# Fitting a nanobody to a Hint domain protein

The target is a Hedgehog/Intein (Hint) domain-containing protein from Pseudooceanicola marinus, possibly a single domain of it.

Target sequence: MHPEYAKSYPARNSSGARHAAVIPSDSTDLPVRPRALYVGTGGDLALRDAAGVVAIRRNVAAGTEIAFEAVRVMATGTTASDILAIW

Starting nanobody: QVQLVESGGGLVQAGGTLKLSCAASGSLSDFDILAWYRQAPGKQRELVASIKSNGGTRYADSVKGRFTISKDNAENTLYLRMNSLKPEDTAVYYCKAARIRDGKLYEYWGQGTQVTVSS

The two are predicted to dock like this:
């Protein structure tokens, strides 16, 4: 790879695994844009995307990791719990 | 067009109990979440308690152990039982119902009921 490409693509996939507990909210965006969400206790998961669209993922199994850059985890429509944002 | 009407507010002495009611014009089962919020003068409106469609509840730390949210689907009524009231619980209390339909969040609010707790 050309050295200039290496400088132009900082190691965003090398940012280290970080995570934090999510408190679902209808009014507050996640403080950090996650690479994924982990669901500890299964249920429905309502997510808002960057376009402002809210959709409910039904019956998300416990232990599921969802690769989605959610802007917000909605309180409305979310029955899953023990949710971690991963980035 | 969902209408929510709160009642049961009033003046009460510290240590007292009140039970707030919120009557809905439609079925409570149509909502993804039901909640009580409150707003004291000069403060932002804050979540007090919520109950989700699966029965899961959440409480603000300041009311945990003292307040209980519940609902009665047969009466289409949401309740907030408030025990061990403190002057800092003085606020207008609002009922909220919300649901997601067609990619959008719909929120419905009552007009509020005043709760005043005297020392």
């Amino acid at each position: 790879m050309h050295p200039e490409y290496a400088k132009s693509y900082p190691a965003r996939n090398s940012s280290g695994a970080r995570h934090a507990a999510v408190i679902p909210s209808d009014s507050t965006d996640l403080p950090v844009r996650p690479r994924a969400l982990y669901v500890g206790t299964g249920g429905d998961l309502a997510l808002r995307d960057a376009a402002g669209v809210v959709a409910i993922r039904r019956n998300v199994a416990a232990g599921t990791e969802i690769a989605f850059e959610a802007v917000r985890v909605m309180a409305t429509g979310t029955t899953a719990s023990d949710i971690l944002a991963i980035w | 067009q969902v209408q929510l009407v709160e009642s049961g507010g009033g003046l009460v002495q510290a240590g007292g109990t009140l039970k707030l009611s919120c009557a809905a014009s439609g079925s409570l089962s149509d909502f993804d979440i039901l909640a009580w919020y409150r707003q004291a003068p000069g403060k932002q409106r804050e979540l007090v308690a919520s109950i989700k469609s699966n029965g899961g509840t959440r409480y603000a730390d300041s009311v945990k152990g003292r307040f209980t949210i519940s609902k009665d689907n047969a009466e289409n009524t949401l309740y907030l039982r408030m025990n061990s009231l403190k002057p800092e619980d003085t606020a207008v209390y609002y009922c909220k119902a919300a649901r997601i339909r067609d990619g959008k969040l719909y929120e419905y609010w009552g007009q509020g009921t005043q709760v005043t707790v005297s020392s």

The target site includes a strand from Gly52 to Ile56, a threonine-rich loop from Met74 to Ser81, and nearby Asp26, Ala46 and Arg58. Numbering is sequential along each chain, and residues below belong to the binder unless marked as the target's.

All structures and binding changes here are computed predictions, not laboratory measurements. Each candidate is compared with its parent, the best design so far. The first parent is the starting nanobody, which cannot be placed reliably on the target.

## The three binding loops

Problem: True or false: lysine in place of Ser53 (CDR2), with valine in place of Ile100 (CDR3), boosts affinity.

Solution: False; predicted affinity goes down. Neither design docks convincingly, so contacts cannot explain the drop.

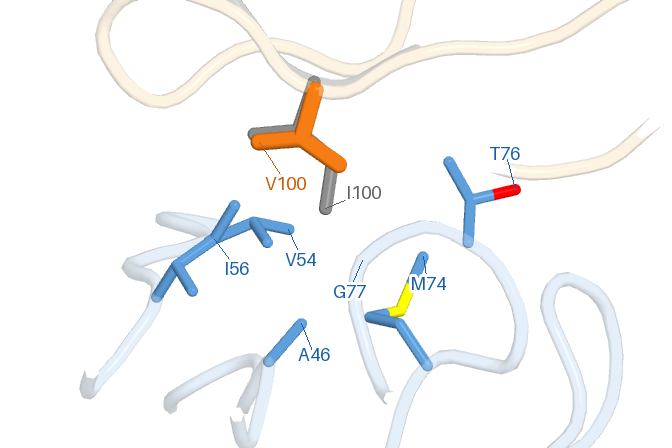
Valine in place of Ile100, with the old side chain gray, the new one orange, and target residues including Val54, Ile56 and Thr76 blue. Only one of the repeated predictions is pictured each time, with dashes for its possible hydrogen bonds; the description keeps to bonds found in a majority of the models.

Problem: How do arginine in place of Ile33 (CDR1) and isoleucine in place of Gly56 (CDR2) affect recognition?

Solution: Predicted recognition improves, and this candidate becomes the parent. A credible pose appears, with Arg33 forming a salt bridge to target Asp26 and resting against target Ala75 and Thr76. Ile56 only grazes target Thr79. Arginine looks the likelier contributor, but the two are not tested separately.

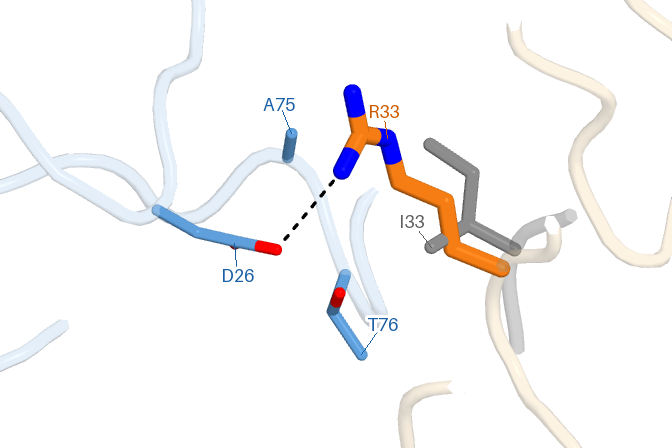
Arginine in place of Ile33, with target Asp26, Ala75 and Thr76.

Problem: Does valine in place of Ile100, alone, weaken or strengthen the grip?

Solution: Neither; the modelled grip is essentially unchanged, and the parent stays. Valine, one carbon smaller, loses target Met74 but still meets target Val54, Ile56 and Thr76, which apparently suffices.

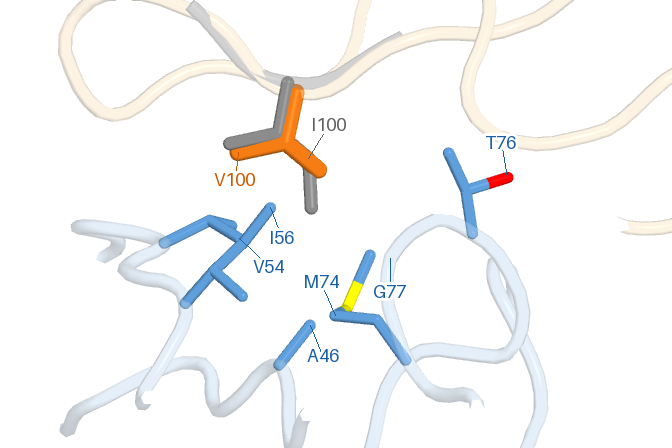
Valine in place of Ile100, with target Val54, Ile56, Met74 and Thr76.

Problem: Does valine in place of Asn54 (CDR2) enhance affinity over the parent?

Solution: No, predicted affinity is comparable, and Asn54 stays. Asparagine lies against target Thr79 whereas valine hardly reaches it, suggesting that this contact matters little.

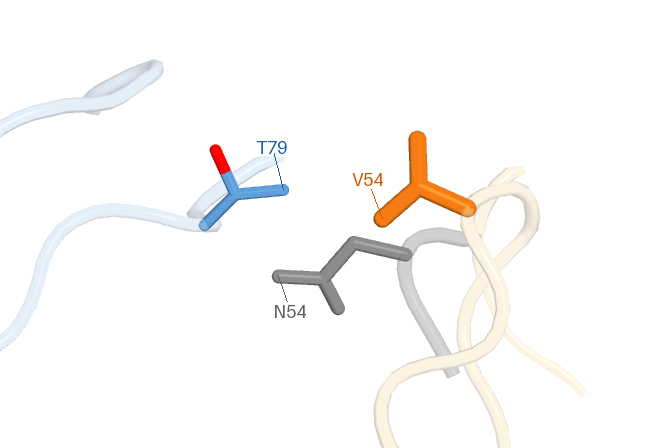
Valine in place of Asn54, with target Thr79.

Problem: True or false: arginine in place of Asp32 (CDR1) raises affinity.

Solution: False; computed affinity falls steeply. Asp32 nestles against target Thr76 and Gly77, while the candidate has no dependable pose. A long, positive side chain may be unwelcome so near target Arg58.

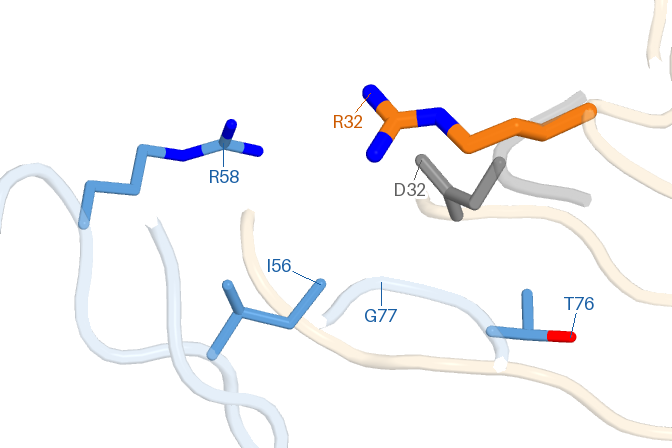
Arginine in place of Asp32, with target Arg58, Thr76 and Gly77.

Problem: What happens to recognition with glycine in place of Arg33 and arginine in place of Lys104 (CDR3)?

Solution: Modelled recognition improves, and both substitutions carry forward. Gly33 gives up the salt bridge and just brushes target Thr76, while Arg104, like lysine, skims target Val54. Neighbouring Asp32 gains a backbone-to-backbone hydrogen bond with target Gly77. Glycine may let CDR1 settle differently, though neither substitution can take sole credit.

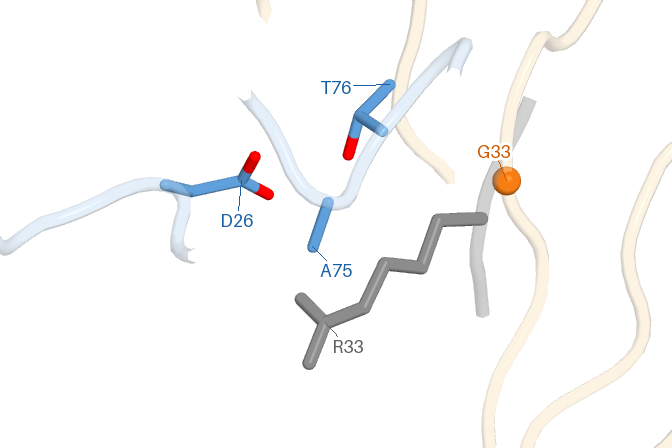
Glycine in place of Arg33, with target Asp26, Ala75 and Thr76.

## Between the target's strand and loop

Problem: Do methionine in place of Gly103 and arginine in place of Leu105, both in CDR3, loosen or tighten the grip?

Solution: They greatly loosen the predicted grip, and no reliable pose remains. In the parent, Gly103 hydrogen-bonds backbone to backbone with target Val54, and Leu105 covers target Asp26, Met74 and Thr76. Methionine may disfavour a backbone shape that glycine allows, or arginine may suit leucine's partly nonpolar seat poorly.

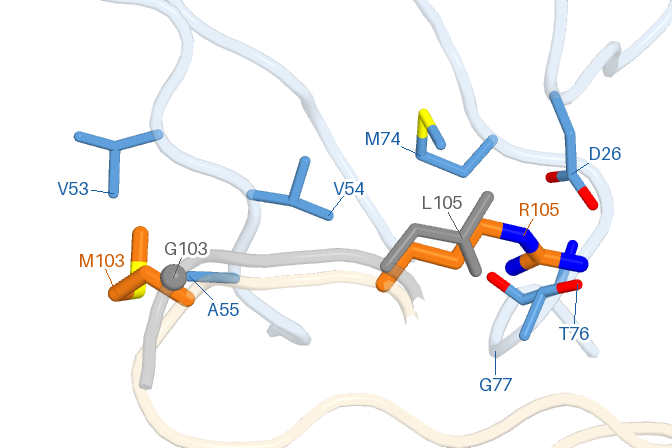
Methionine in place of Gly103 and arginine in place of Leu105, overlaid on the parent's pose, with target Asp26, Val54, Met74 and Thr76.

Problem: Does arginine in place of Asp32, now with glycine in place of Arg99 (CDR3), enhance affinity?

Solution: No, expected affinity is diminished. In this parent, Asp32 forms a salt bridge with target Arg58. Arg32 pairs with target Asp44 instead, but brings like charge near target Arg58 and loses the bond to target Gly77, plausibly a poor trade. Position 99 scarcely meets target Thr76 either way.

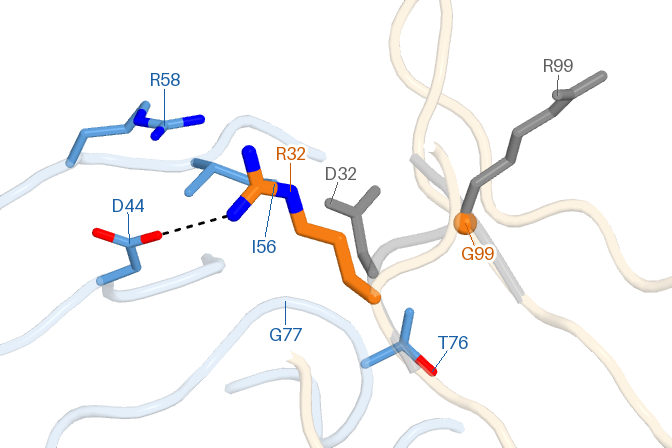
Arginine in place of Asp32 and glycine in place of Arg99, with target Asp44, Arg58 and Gly77.

## Along the threonine-rich loop

Problem: How does tyrosine in place of Lys52 (CDR2) affect recognition?

Solution: Predicted recognition improves, and Tyr52 joins the parent. It keeps lysine's hydrogen bond to the backbone of target Thr78, adds one to that of target Ala75, and lies against target Thr78 as well as Thr79. A rigid ring tipped with a hydroxyl seems well suited to this exposed backbone. Binder Arg58 also gains hydrogen bonds to the backbone of target Thr79 and Ala80, while Asn54 loses its packing.

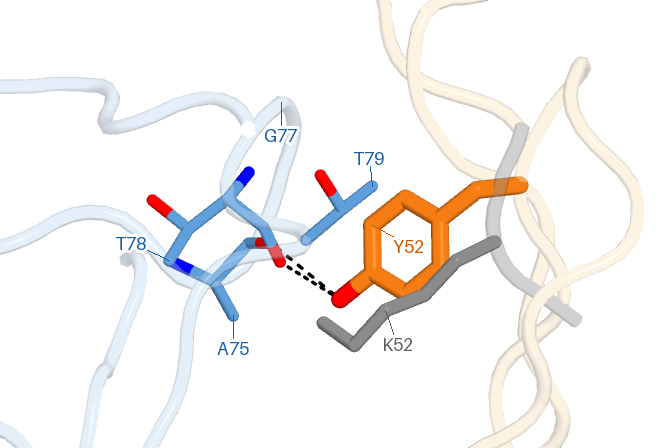
Tyrosine in place of Lys52, with target Ala75, Thr78 and Thr79.

Problem: True or false: tryptophan in place of Arg58 (CDR2), with methionine in place of Ala98 (CDR3), boosts affinity.

Solution: False; predicted affinity drops sharply, and the pose becomes uncertain. Tryptophan probably cannot reproduce arginine's bonds to the loop, and methionine may crowd the spot where Ala98 meets target Thr76. Either could be responsible.

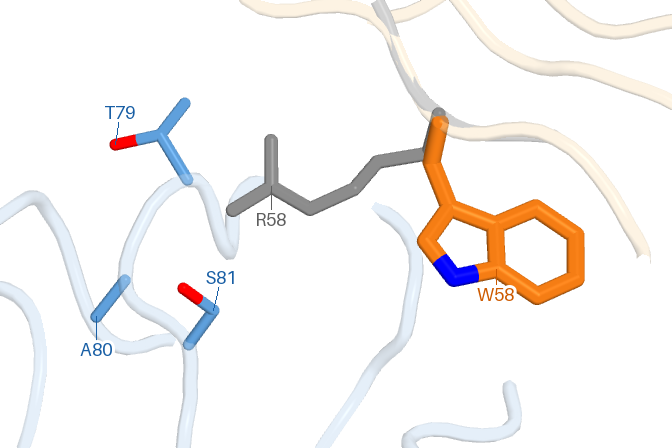
Tryptophan in place of Arg58, overlaid on the parent's pose, with target Thr79, Ala80 and Ser81.

Problem: What do arginine in place of Gly33 and alanine in place of Arg99 do to recognition?

Solution: Modelled recognition looks essentially the same, so the parent stays. Arg33 regains its salt bridge to target Asp26 and its packing on the loop. However, Asp32 loses its hold on target Ile56 and Gly77, and binder Arg58 its bond to target Ala80, so gains and losses may cancel. Position 99 remains marginal.

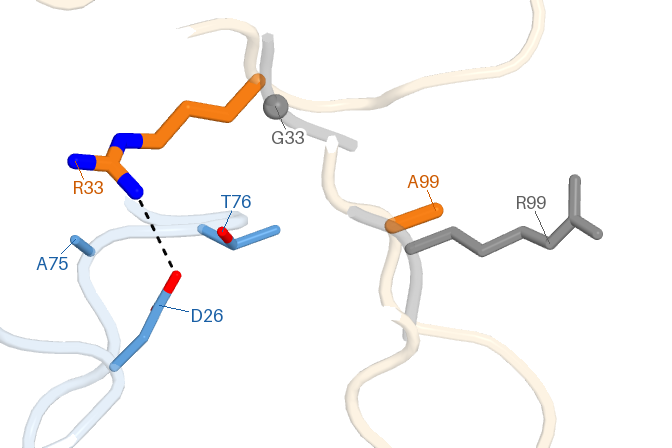
Arginine in place of Gly33 and alanine in place of Arg99, with target Asp26, Ala75 and Thr76.

Problem: Does histidine in place of Asp32 weaken or strengthen the grip?

Solution: It severely weakens the computed grip. Histidine still touches target Ile56, and Asn54 regains target Thr79, but the bond to target Gly77 goes. The previous candidate loses that bond at no net cost, so aspartate's charge or compactness probably matters too.

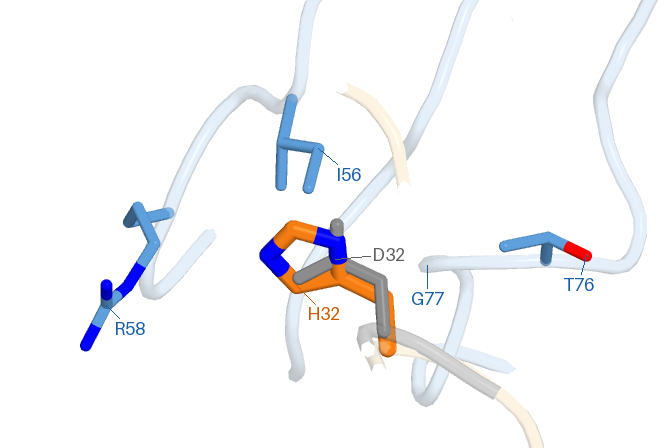
Histidine in place of Asp32, with target Ile56, Arg58 and Gly77.

Problem: Does histidine in place of Tyr52 enhance affinity?

Solution: No, predicted affinity is diminished. The smaller ring rests on target Gly77 and Thr79 but lacks tyrosine's hydrogen bonds, perhaps for want of reach. Asp32 also loses its backbone bond.

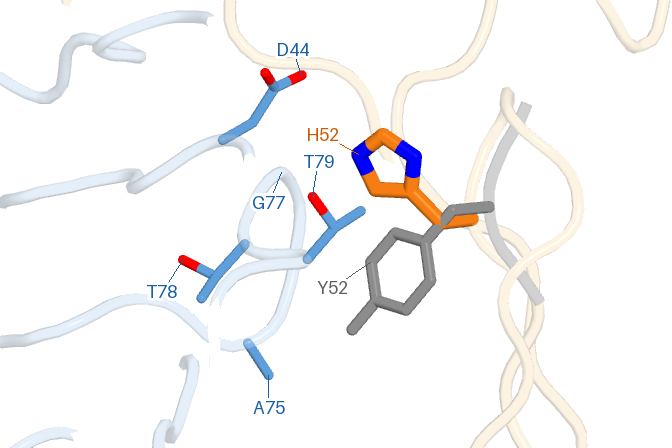
Histidine in place of Tyr52, with target Ala75, Gly77, Thr78 and Thr79.

## CDR3 and the wider interface

Problem: True or false: serine in place of Asp102, with glutamate in place of Arg104, raises affinity.

Solution: False; expected affinity falls a long way. Contacts do not explain this, since in both designs position 102 has no lasting target partner and position 104 merely skims target Val54.

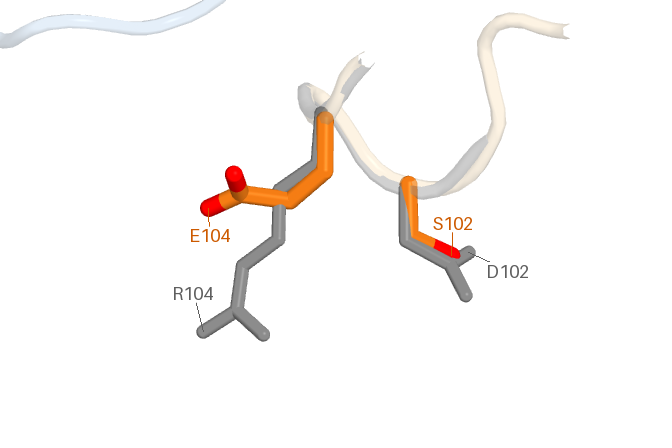
Serine in place of Asp102 and glutamate in place of Arg104, with no target residue near enough to draw.

Problem: How does tyrosine in place of Ile100 affect recognition?

Solution: Predicted recognition suffers badly. The binder adopts a different pose, with Tyr100 hydrogen-bonding to the backbone of target Leu30 and Arg33 and leaning on target Arg33 and Val71. The ring is probably too large for isoleucine's niche among target Val54, Ile56 and Thr76.

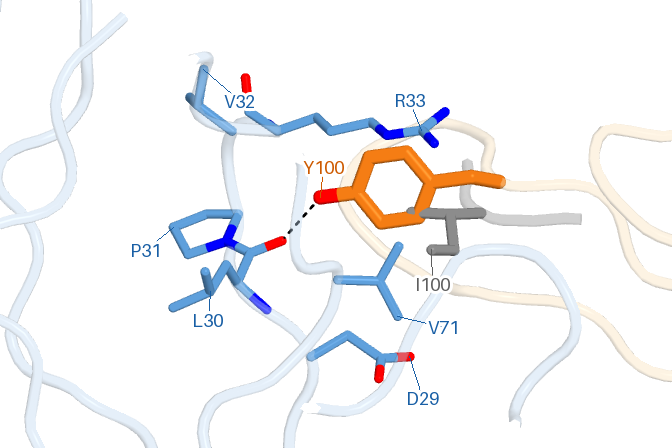
Tyrosine in place of Ile100, with the parent overlaid on the new pose, beside target Leu30, Arg33 and Val71.

Problem: Do serine in place of Tyr52 and leucine in place of Ile100 loosen or tighten the grip?

Solution: The modelled grip is much looser. Leucine keeps isoleucine's partners and Asn54 regains target Thr79, but serine loses tyrosine's hydrogen bonds and hardly reaches the loop. Serine is the likelier cause, although leucine's different branching may contribute.

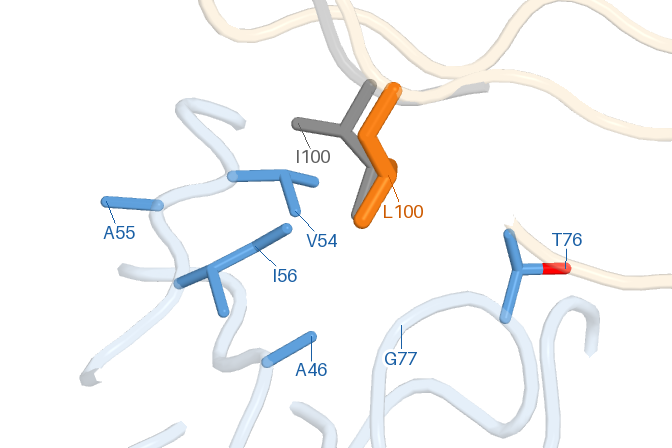
Leucine in place of Ile100, with target Val54, Ile56 and Thr76.

Problem: Does asparagine in place of Asp32, with arginine in place of Tyr52, enhance affinity?

Solution: No, computed affinity is greatly diminished. Asn32 touches target Thr76 and Gly77 without the backbone bond, and Arg52 keeps only the bond to target Thr78. Binder Arg58 loses its bonds too, although Asn54 regains target Thr79. The hydrogen bonding along the loop seems to unravel, through either substitution or both.

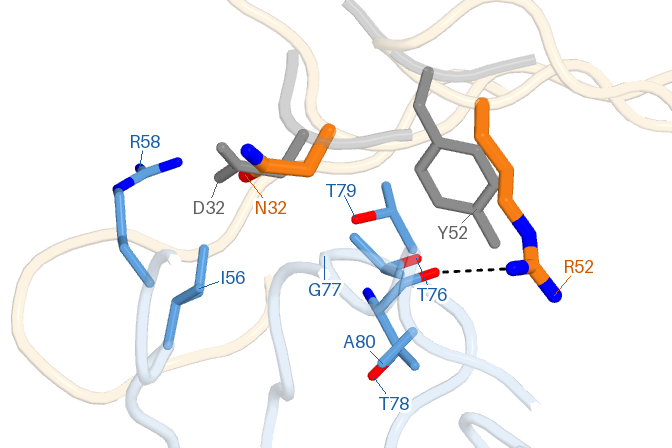
Asparagine in place of Asp32 and arginine in place of Tyr52, with target Thr76 through Ala80.

Problem: True or false: tyrosines in place of Arg104 and Leu105 boost affinity.

Solution: False; predicted affinity drops heavily. Tyr105 keeps leucine's partners and adds a hydrogen bond to target Asp26, while Tyr104 stays peripheral and Asp32 loses its bond to target Gly77. The added bulk may shift the binder, or removing Arg104 may cost more than its contacts suggest.

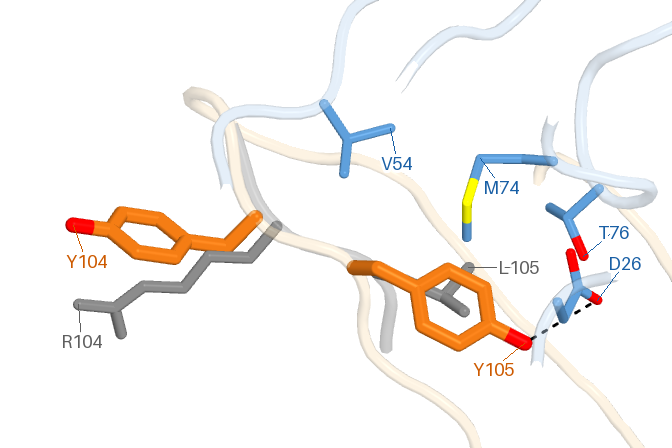
Tyrosines in place of Arg104 and Leu105, with target Asp26, Val54, Met74 and Thr76.

Problem: What happens to recognition with valine in place of Ile56 and leucine in place of Glu107 (CDR3)?

Solution: Modelled recognition suffers greatly, leaving no trustworthy pose. The parent's contacts do not explain why: binder Ile56 only grazes target Thr79, and Glu107 sits near the like charge of target Asp26, an apparent repulsion that leucine would remove.

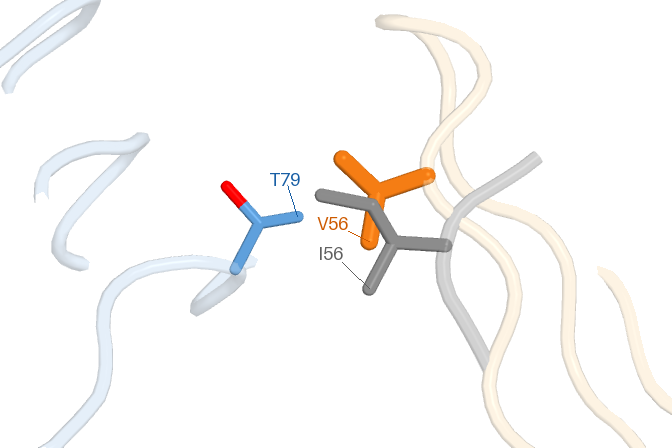
Valine in place of binder Ile56, with target Thr79.

## The whole interface

The best design carries Gly33, Tyr52, Ile56 and Arg104. It has a confidently modelled interface and is predicted to bind far better than the starting nanobody.

Final sequence: QVQLVESGGGLVQAGGTLKLSCAASGSLSDFDGLAWYRQAPGKQRELVASIYSNGITRYADSVKGRFTISKDNAENTLYLRMNSLKPEDTAVYYCKAARIRDGRLYEYWGQGTQVTVSS

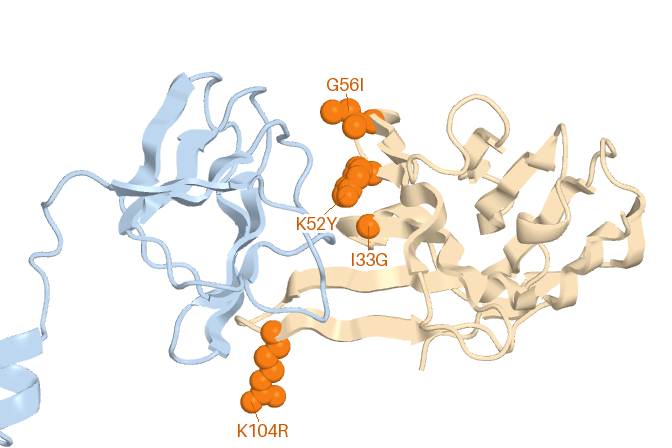
The final complex, with the target pale blue, the binder pale orange, and side chains that differ from the start as orange spheres.

The predictions favor a binder that hydrogen-bonds to the backbone of the target's threonine-rich loop. Tyrosine at 52, the only substitution to help on its own, does this alongside arginine at 58. Position 32 favors compact, negative aspartate, whose backbone bonds to target Gly77. At 33, glycine and arginine both appear workable.

In CDR3, the predictions favor modest nonpolar side chains around target Val54, Ile56, Met74 and Thr76: alanine at 98, isoleucine or valine at 100, and leucine at 105. Gly103 bonds to the target strand, and Lys96, never varied, forms a salt bridge with target Asp26.

They disfavor arginine or histidine at 32, shorter side chains at 52 and tyrosine at 100. Paired substitutions also suggest avoiding extra bulk at 58, 98, 103 and 105, and taking care with Ile56, Asp102, Arg104 and Glu107, however dispensable their contacts look.